Mutations in a nanobody designed against a YdeI/OmpD-associated protein

The target is a bacterial protein of the YdeI/OmpD-associated family, and the sequence used may represent a single domain. Its binding site is mainly helical and spans two stretches, one from Phe18 to Leu28 that includes the loop residue Asp27, and another from Gln53 to Glu68. All structures and reported effects on binding come from calculation, with no experiment behind them.

Target sequence: MGKTGSKLKRERQPMPAFVEKALRKSDLFADYRSRPEYQQNDYLGWINQAKKQETKEKRLQQMLEELEKGGVYMKMSHPASAKQ

Starting nanobody (VHH), 125 residues: DVQLVESGGGSVQAGGSLRLSCAASGKTSRIFIMGWFRQAPGKEREGVAAGDIYLGLTYYADSVKGRFTVSLDNAENTVYLQMNSLKPEDTALYYCAAIRPGRFNKLKPSSADYWGQGTQVTVSS

Structure prediction before any mutation:
Amino acid sequence: MGKTGSKLKRERQPMPAFVEKALRKSDLFADYRSRPEYQQNDYLGWINQAKKQETKEKRLQQMLEELEKGGVYMKMSHPASAKQ
Amino acid sequence: DVQLVESGGGSVQAGGSLRLSCAASGKTSRIFIMGWFRQAPGKEREGVAAGDIYLGLTYYADSVKGRFTVSLDNAENTVYLQMNSLKPEDTALYYCAAIRPGRFNKLKPSSADYWGQGTQVTVSS
């Protein structure tokens, strides 16, 4: 066995209704889906982990801002998602 | 571009009630928070109340808690302010505001991206 079957991917996170609604109303669903799969899932996990509603709001705002701006992931540069 | 159109201002005696409304039109897909600010003569503009569109969280200035209620109608892109138990110190020009994602910092005026023209509320003794 040359490689383990262990994956680097995390468990799939469900998308909460308020996140789906936000992506659709902000016209950012396509931008979200264009991100690498790990970014899509990690955004959801990050939002889902928040215990306080205010923290969920802050994390949702950051995701939407980064998707709109492009080229940024979790406040870090991500040139592959840059917009013109 | 977002346009905000306010209505519902007027004159009322202390203890009375008024209901303000503000409808957003244009590129409303960029709006995350809608709310109300006010400016009394000789004073700086201050936040009154706001609500987010998606989680339904609301925010109030301490001076209006228990008397004012903000609500949003997401289908109509409209925010309301129900003002009860009005006092003379509530007299001000009331502005509707809209805030994009990532800009909200409590009820600070610098958070607002779009402003309405303002509607006057006058509360007499």
């Amino acid at each position: 066995m040359g490689k383990t079957g262990s994956k680097l991917k995390r468990e799939r996170q469900p998308m909460p209704a308020f996140v789906e609604k936000a992506l659709r109303k902000s016209d950012l669903f396509a931008d979200y889906r264009s991100r690498p799969e790990y970014q899509q899932n990690d955004y959801l996990g990050w939002i889902n982990q928040a215990k306080k509603q205010e923290t969920k709001e802050k994390r949702l705002q950051q995701m939407l801002e980064e998707l709109e701006k492009g080229g940024v992931y979790m406040k870090m540069s991500h040139p592959a998602s840059a917009k013109q | 571009d977002v346009q905000l159109v306010e209505s519902g201002g007027g004159s009322v005696q202390a203890g009375g009630s008024l209901r303000l409304s503000c409808a957003a039109s244009g590129k409303t897909s960029r709006i995350f928070i809608m709310g109300w600010f006010r400016q009394a003569p000789g004073k700086e503009r201050e936040g009154v109340a706001a609500g987010d569109i998606y989680l339904g969280l609301t925010y109030y200035a301490d001076s209006v808690k228990g008397r004012f209620t903000v609500s949003l109608d997401n289908a109509e892109n409209t925010v309301y302010l129900q003002m009860n138990s009005l006092k003379p110190e509530d007299t001000a020009l009331y502005y509707c505001a809209a805030i994009r994602p990532g800009r909200f910092n409590k009820l600070k005026p610098s958070s607002a991206d779009y402003w309405g023209q303002g509607t006057q509320v006058t509360v007499s003794s």

Residues are numbered sequentially along each chain, not by an antibody scheme. In the starting model, Ser29, Arg30 and Phe32 of CDR1 meet the target's Ser26, Glu68 and Leu60/Gln61/Leu64, respectively. In CDR2, Tyr54, Leu55 and Leu57 lie against the target, and Asp52 sits near its Glu57. Every mutation is in the nanobody, and each step is built on and compared with the best design so far.

Step 1, Pro101→Tyr in CDR3, is predicted to improve binding greatly. Proline only grazes the target's Gln61, whereas tyrosine lies against Gln61, Leu64, Glu65 and Glu68 and hydrogen-bonds to Glu68. The nanobody's Tyr54 also gains contact with target Leu60. Tyrosine probably suits this patch because its ring covers nonpolar helix surface while its hydroxyl can pair with a carboxylate. The mutation is carried forward.

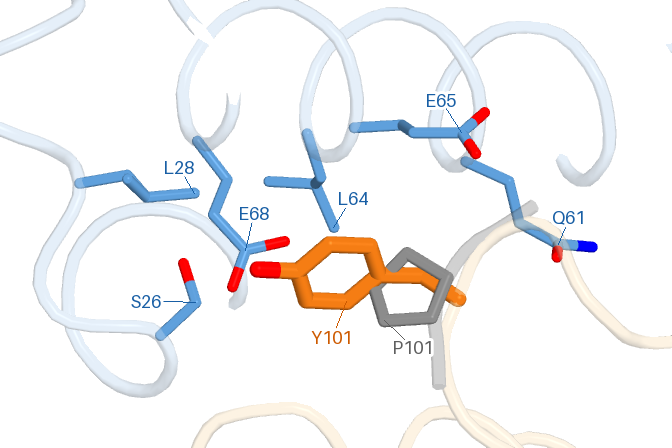
Pro101→Tyr near target Gln61, Leu64, Glu65 and Glu68, with the old side chain in gray, the new one in orange and target residues in blue. The close-ups each come from a single predicted structure, whose polar contacts are dashed; the discussion ignores those that don't recur across predictions.

Step 2, Arg103→Lys in CDR3, leaves predicted affinity essentially unchanged. Both residues are positively charged and only brush the target's Gln61, so the exchange has little to alter. Arg103 is retained.

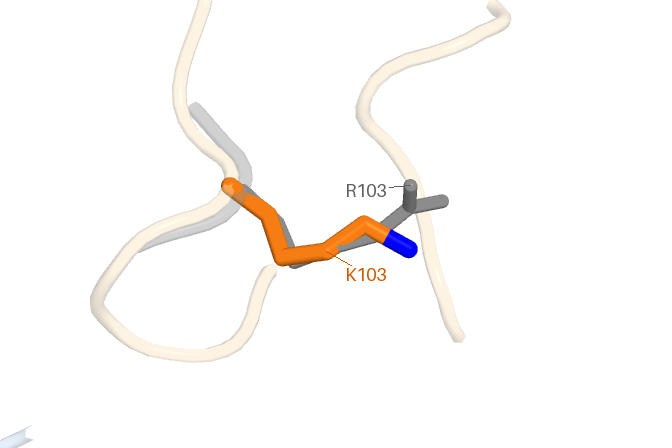
Arg103→Lys, with no target residue near enough to be drawn.

In step 3, Tyr101→Thr, predicted binding is much weaker. The variant cannot be placed reliably on the target. Threonine has a hydroxyl, but is probably too short to cover target Leu64 and reach Glu68 as tyrosine does.

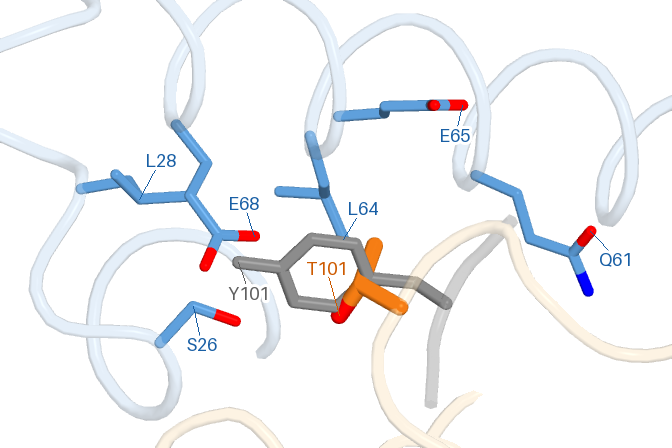
Tyr101→Thr beside target Gln61, Leu64, Glu65 and Glu68.

Step 4 combines Leu57→Lys in CDR2 with Gly102→Tyr in CDR3, and predicted affinity decreases sharply. No dependable binding geometry emerges. Beforehand, Leu57 rests against the target's Gln53, Glu54 and Glu57, and the Gly102 backbone hydrogen-bonds to Gln61. Lysine might seem a match for the glutamates, but it gives up leucine's branched nonpolar shape, and a ring at position 102 may crowd the helix. Either mutation could be responsible.

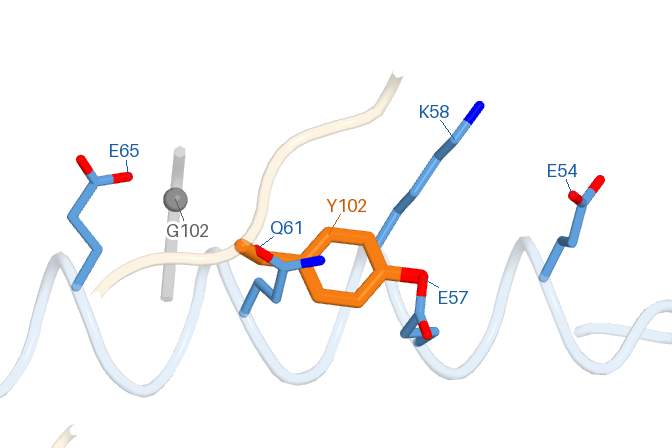
Gly102→Tyr near target Lys58, Gln61 and Glu65, with the variant superimposed on the earlier design's pose.

Step 5, Tyr101→Met, is expected to reduce affinity severely. The model again fails to settle on a position for the nanobody. Methionine is long and hydrophobic, but lacks the flat ring and the hydroxyl that bonds to target Glu68, which suggests that nonpolar bulk is not enough here.

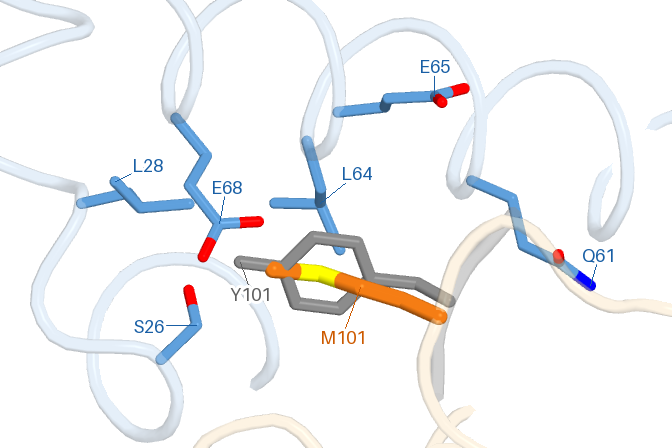
Tyr101→Met beside target Gln61, Leu64, Glu65 and Glu68.

Step 6, Leu55→Gly in CDR2, is predicted to impair binding greatly. Leucine sits against the target's Phe18, Lys56 and Glu57, bridging the two stretches of the site, and without it the modelled complex is uncertain. Glycine presumably leaves Phe18 uncovered and may also loosen the loop.

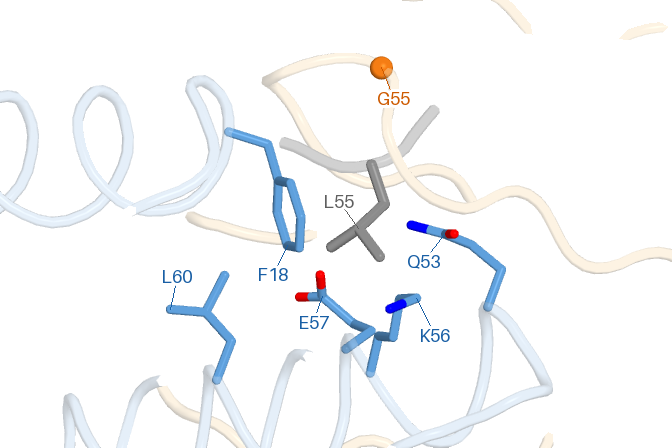
Leu55→Gly near target Phe18, Lys56, Glu57 and Leu60.

With Leu55→Phe and the CDR3 mutation Phe104→Glu in step 7, predicted binding is weaker. Phe55 keeps leucine's partners and adds target Leu60. Glu104 has no consistent contact, where phenylalanine lightly touched the target's Glu57 and Gln61, and the nanobody's Lys106 gains a salt bridge to Glu57. The added contacts bring no net benefit. The ring may fit less well than leucine, or the new negative charge may be unwelcome near Glu57.

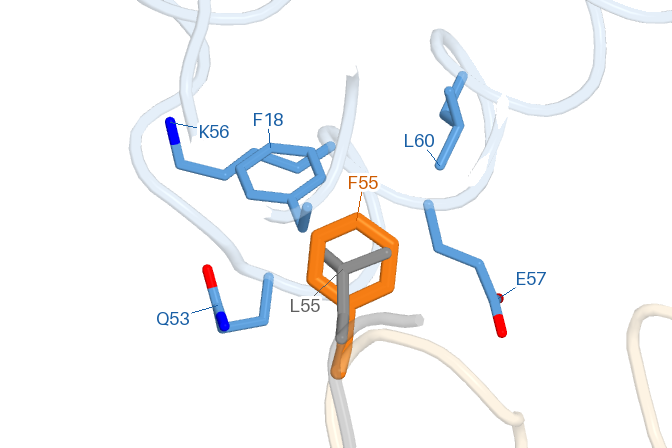
Leu55→Phe near target Phe18, Lys56, Glu57 and Leu60.

Step 8 pairs Tyr54→Asp in CDR2 with Arg100→His in CDR3, and predicted affinity falls steeply. The variant has no trustworthy placement. Tyr54 had covered the target's Lys21, Ala22, Lys25 and Leu60, while Arg100 only skimmed Gln61. Loss of the ring is the likelier cause, since aspartate cannot replace its nonpolar surface despite the nearby lysines, but the two mutations are not tested separately.

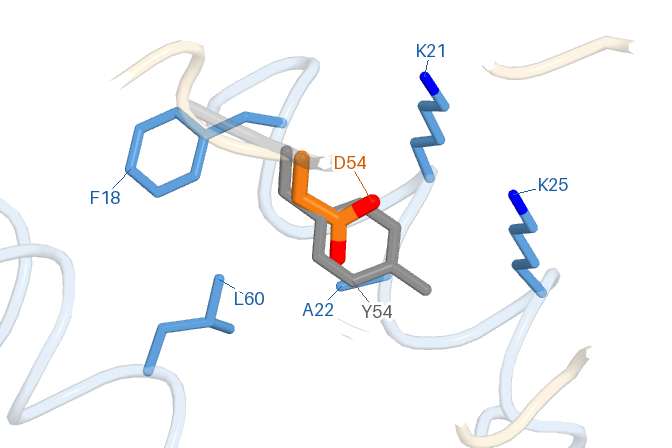
Tyr54→Asp near target Lys21, Ala22, Lys25 and Leu60, with the variant superimposed on the earlier design's pose.

Step 9, Asp52→Ser in CDR2 with Asn105→Asp in CDR3, is predicted to improve binding. Asp52 holds a negative charge against the target's Glu57, whereas serine is neutral and hydrogen-bonds to it. Position 105 has no consistent target contact before or after. Elsewhere in the nanobody, the Phe104 backbone gains a hydrogen bond to target Gln61, and framework Asn77 loses one to Lys25. Relief of charge repulsion is a plausible explanation, although Asp105 may contribute indirectly. Both mutations are carried forward.

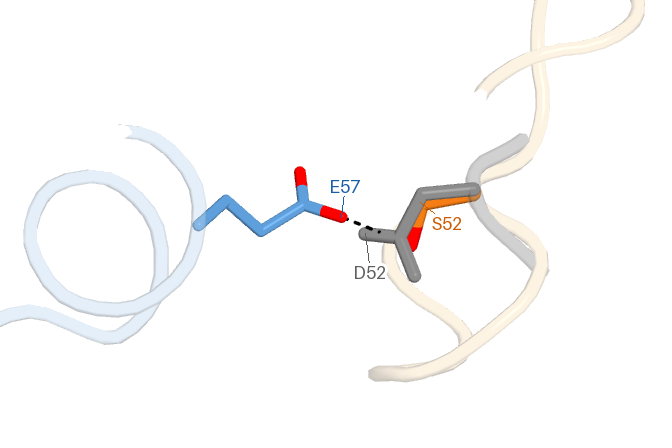
Asp52→Ser beside target Glu57.

Step 10, Leu57→Thr, is expected to reduce affinity. Threonine touches and hydrogen-bonds to the target's Glu57, but gives up leucine's contacts with Gln53 and Glu54, and the nanobody's Tyr59 loses its own bond to Glu57. The variant seems to trade one hydrogen bond for another while covering less surface.

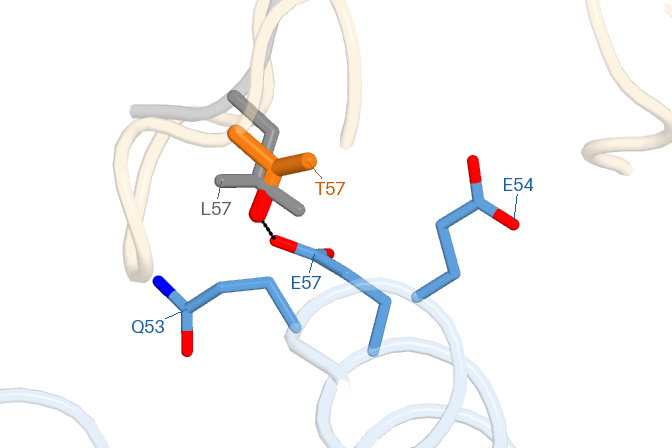
Leu57→Thr near target Gln53, Glu54 and Glu57.

In step 11, Ile53→Trp and Tyr54→Trp in CDR2, predicted affinity decreases greatly. Trp53 grazes the target's Lys25, where isoleucine had no consistent contact, and Trp54 keeps tyrosine's partners and adds Phe18. Asn77 regains its bond to target Lys25, while the Phe104 backbone loses its bond to Gln61. These contacts do not explain so large a drop, though adjacent tryptophans may strain the loop.

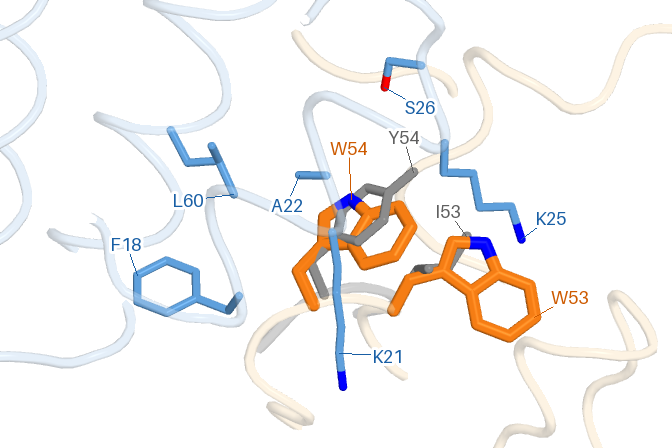
Ile53→Trp and Tyr54→Trp near target Phe18, Lys21, Ala22, Lys25 and Leu60.

Step 12 introduces Ser29→Lys in CDR1 and Tyr101→Lys, and predicted binding is far weaker. Lys29 preserves serine's contacts with target Ser26 and adds a salt bridge to Asp27. Lys101 forms a salt bridge with Glu65 but abandons Gln61, Leu64 and Glu68. The nanobody's Phe32, Ser52 and Leu57 all lose contact with target Glu57, while Leu55 gains Gln53. Given steps 3 and 5, removal of the tyrosine is the probable cause, and the new charge pairs do not compensate.

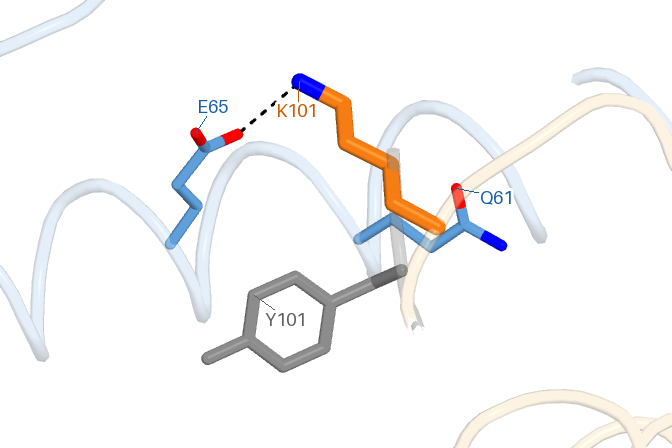
Tyr101→Lys near target Gln61 and Glu65, with the earlier nanobody superimposed on the new pose.

Step 13, Ser52→Leu with Tyr101→Leu, is predicted to impair binding severely. The calculation yields no credible complex. Neither leucine side chain can form the hydrogen bond of its predecessor, to target Glu57 and Glu68 respectively. The loss of Tyr101 could account for the result, so little can be concluded about Leu52.

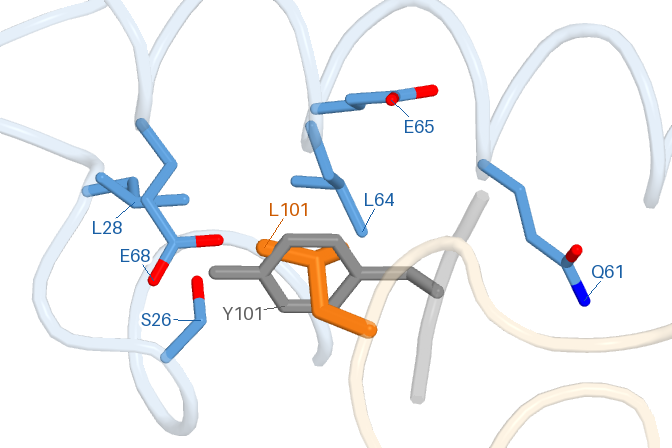
Tyr101→Leu beside target Gln61, Leu64, Glu65 and Glu68.

For Tyr54→Gly with Phe104→Gly in step 14, predicted affinity decreases. Gly54 makes only faint contact with the target's Phe18 and Lys21, in place of the ring's broad coverage, and position 104 loses its backbone bond to Gln61. The nanobody's Ile53 and Asn77 pick up contacts with target Lys25. These may cushion the loss and help explain why it is milder than in the other steps that replace Tyr54.

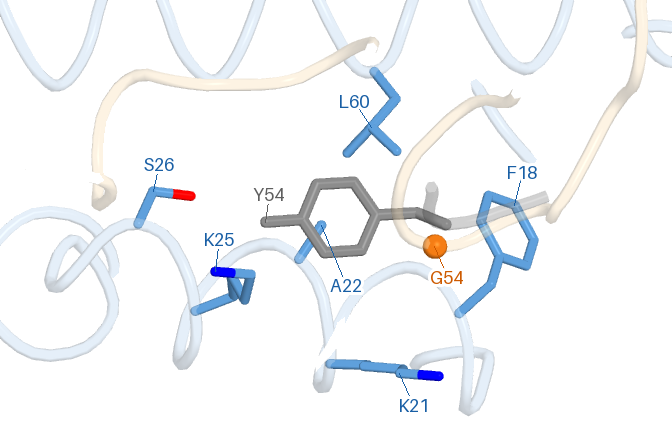
Tyr54→Gly near target Phe18, Lys21, Ala22, Lys25 and Leu60.

Step 15, Ile33→Ala in CDR1 with Lys106→Gly in CDR3, is expected to enhance affinity. Ile33 only brushes the target's Glu57, and Ala33, Lys106 and Gly106 have no consistent target contact. The gain appears at the nanobody's Phe104, which now rests against Glu57. Smaller side chains may let CDR3 settle closer, but the effect is indirect and cannot be assigned to either mutation. Both are carried forward.

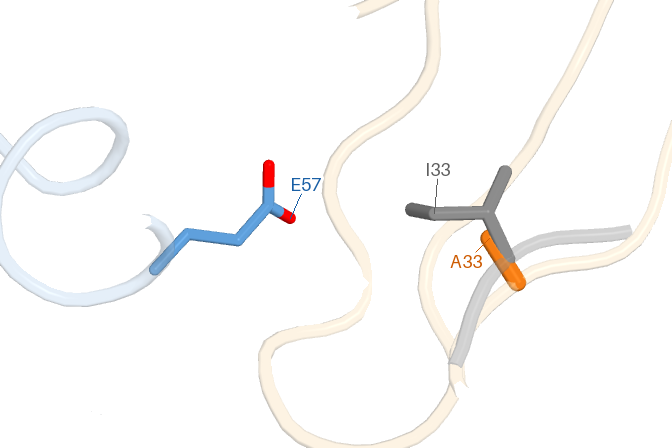
Ile33→Ala near target Glu57.

Step 16, Leu55→Tyr, makes predicted binding weaker. Tyrosine retains the target's Phe18, Lys56 and Glu57 and adds a hydrogen bond to Gln53. However, the nanobody's Tyr54 loses target Leu60, and Phe104 no longer rests on Glu57. Together with steps 6 and 7, this suggests that the position needs filling but that a ring fits less well than leucine.

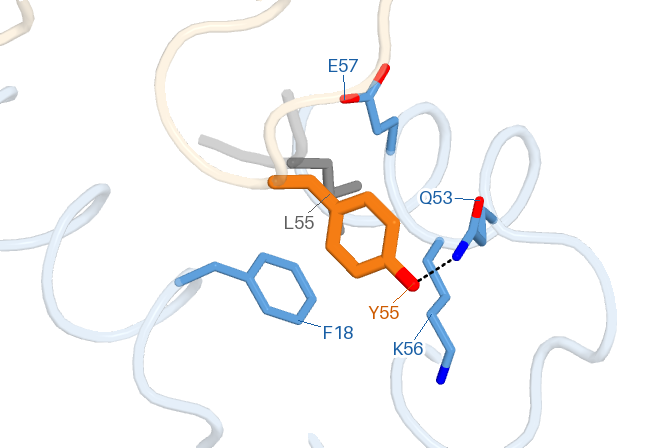
Leu55→Tyr near target Phe18, Gln53, Lys56 and Glu57.

Step 17, Gly102→Lys, is predicted to impair binding. Lysine reaches the target's Glu65, but the backbone hydrogen bonds from positions 102 and 103 to Gln61 disappear. Tyr101 exchanges its packing against Gln61 for a backbone bond, and Phe104 loses its contact with Glu57. Glycine probably lets CDR3 lie close along the helix in a way that a large side chain disturbs, which is also consistent with step 4.

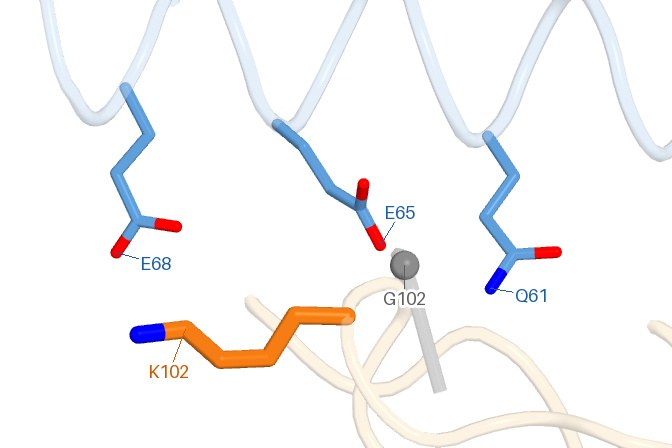
Gly102→Lys near target Gln61, Glu65 and Glu68.

The best design overall is that of step 15, carrying Ile33→Ala, Asp52→Ser, Pro101→Tyr, Asn105→Asp and Lys106→Gly. Its predicted binding is much stronger than that of the starting nanobody, and its interface is modelled with confidence.

Final sequence: DVQLVESGGGSVQAGGSLRLSCAASGKTSRIFAMGWFRQAPGKEREGVAAGSIYLGLTYYADSVKGRFTVSLDNAENTVYLQMNSLKPEDTALYYCAAIRYGRFDGLKPSSADYWGQGTQVTVSS

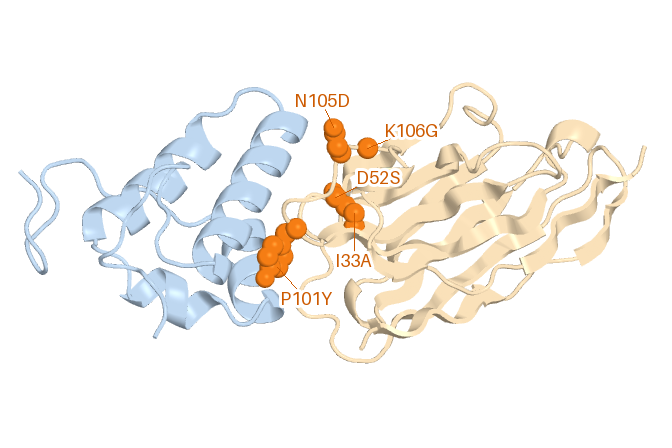
The final complex, with the target in pale blue, the nanobody in pale orange and side chains that differ from the start as orange spheres.

The predictions favor a binder that covers this target's helices with well-fitted nonpolar and aromatic side chains and offers neutral hydrogen-bond donors to its glutamates. The clearest preference is for tyrosine at position 101, spanning target Gln61 to Glu68. In CDR2, the favored residues are Leu55 against target Phe18, Leu57 against Gln53, Glu54 and Glu57, and, on evidence from paired mutations only, Tyr54 across Lys21, Ala22, Lys25 and Leu60. Target Glu57 appears best met by a small polar residue at position 52, supported by Tyr59 and Phe104. Gly102 seems to help the CDR3 backbone bond to target Gln61, and small residues at 33 and 106 are favored as a pair. Phe32 against target Leu60 and Leu64, and the Arg30 salt bridge to Glu68, persist throughout the improvement but are not tested by mutation.

The predictions argue against replacing Tyr101, removing or enlarging the side chain at 55, shortening it at 57, adding bulk at 102 or at 53 and 54 together, and probably against negative charge beside target Glu57. An extra salt bridge or hydrogen bond is not expected to help when it costs existing packing.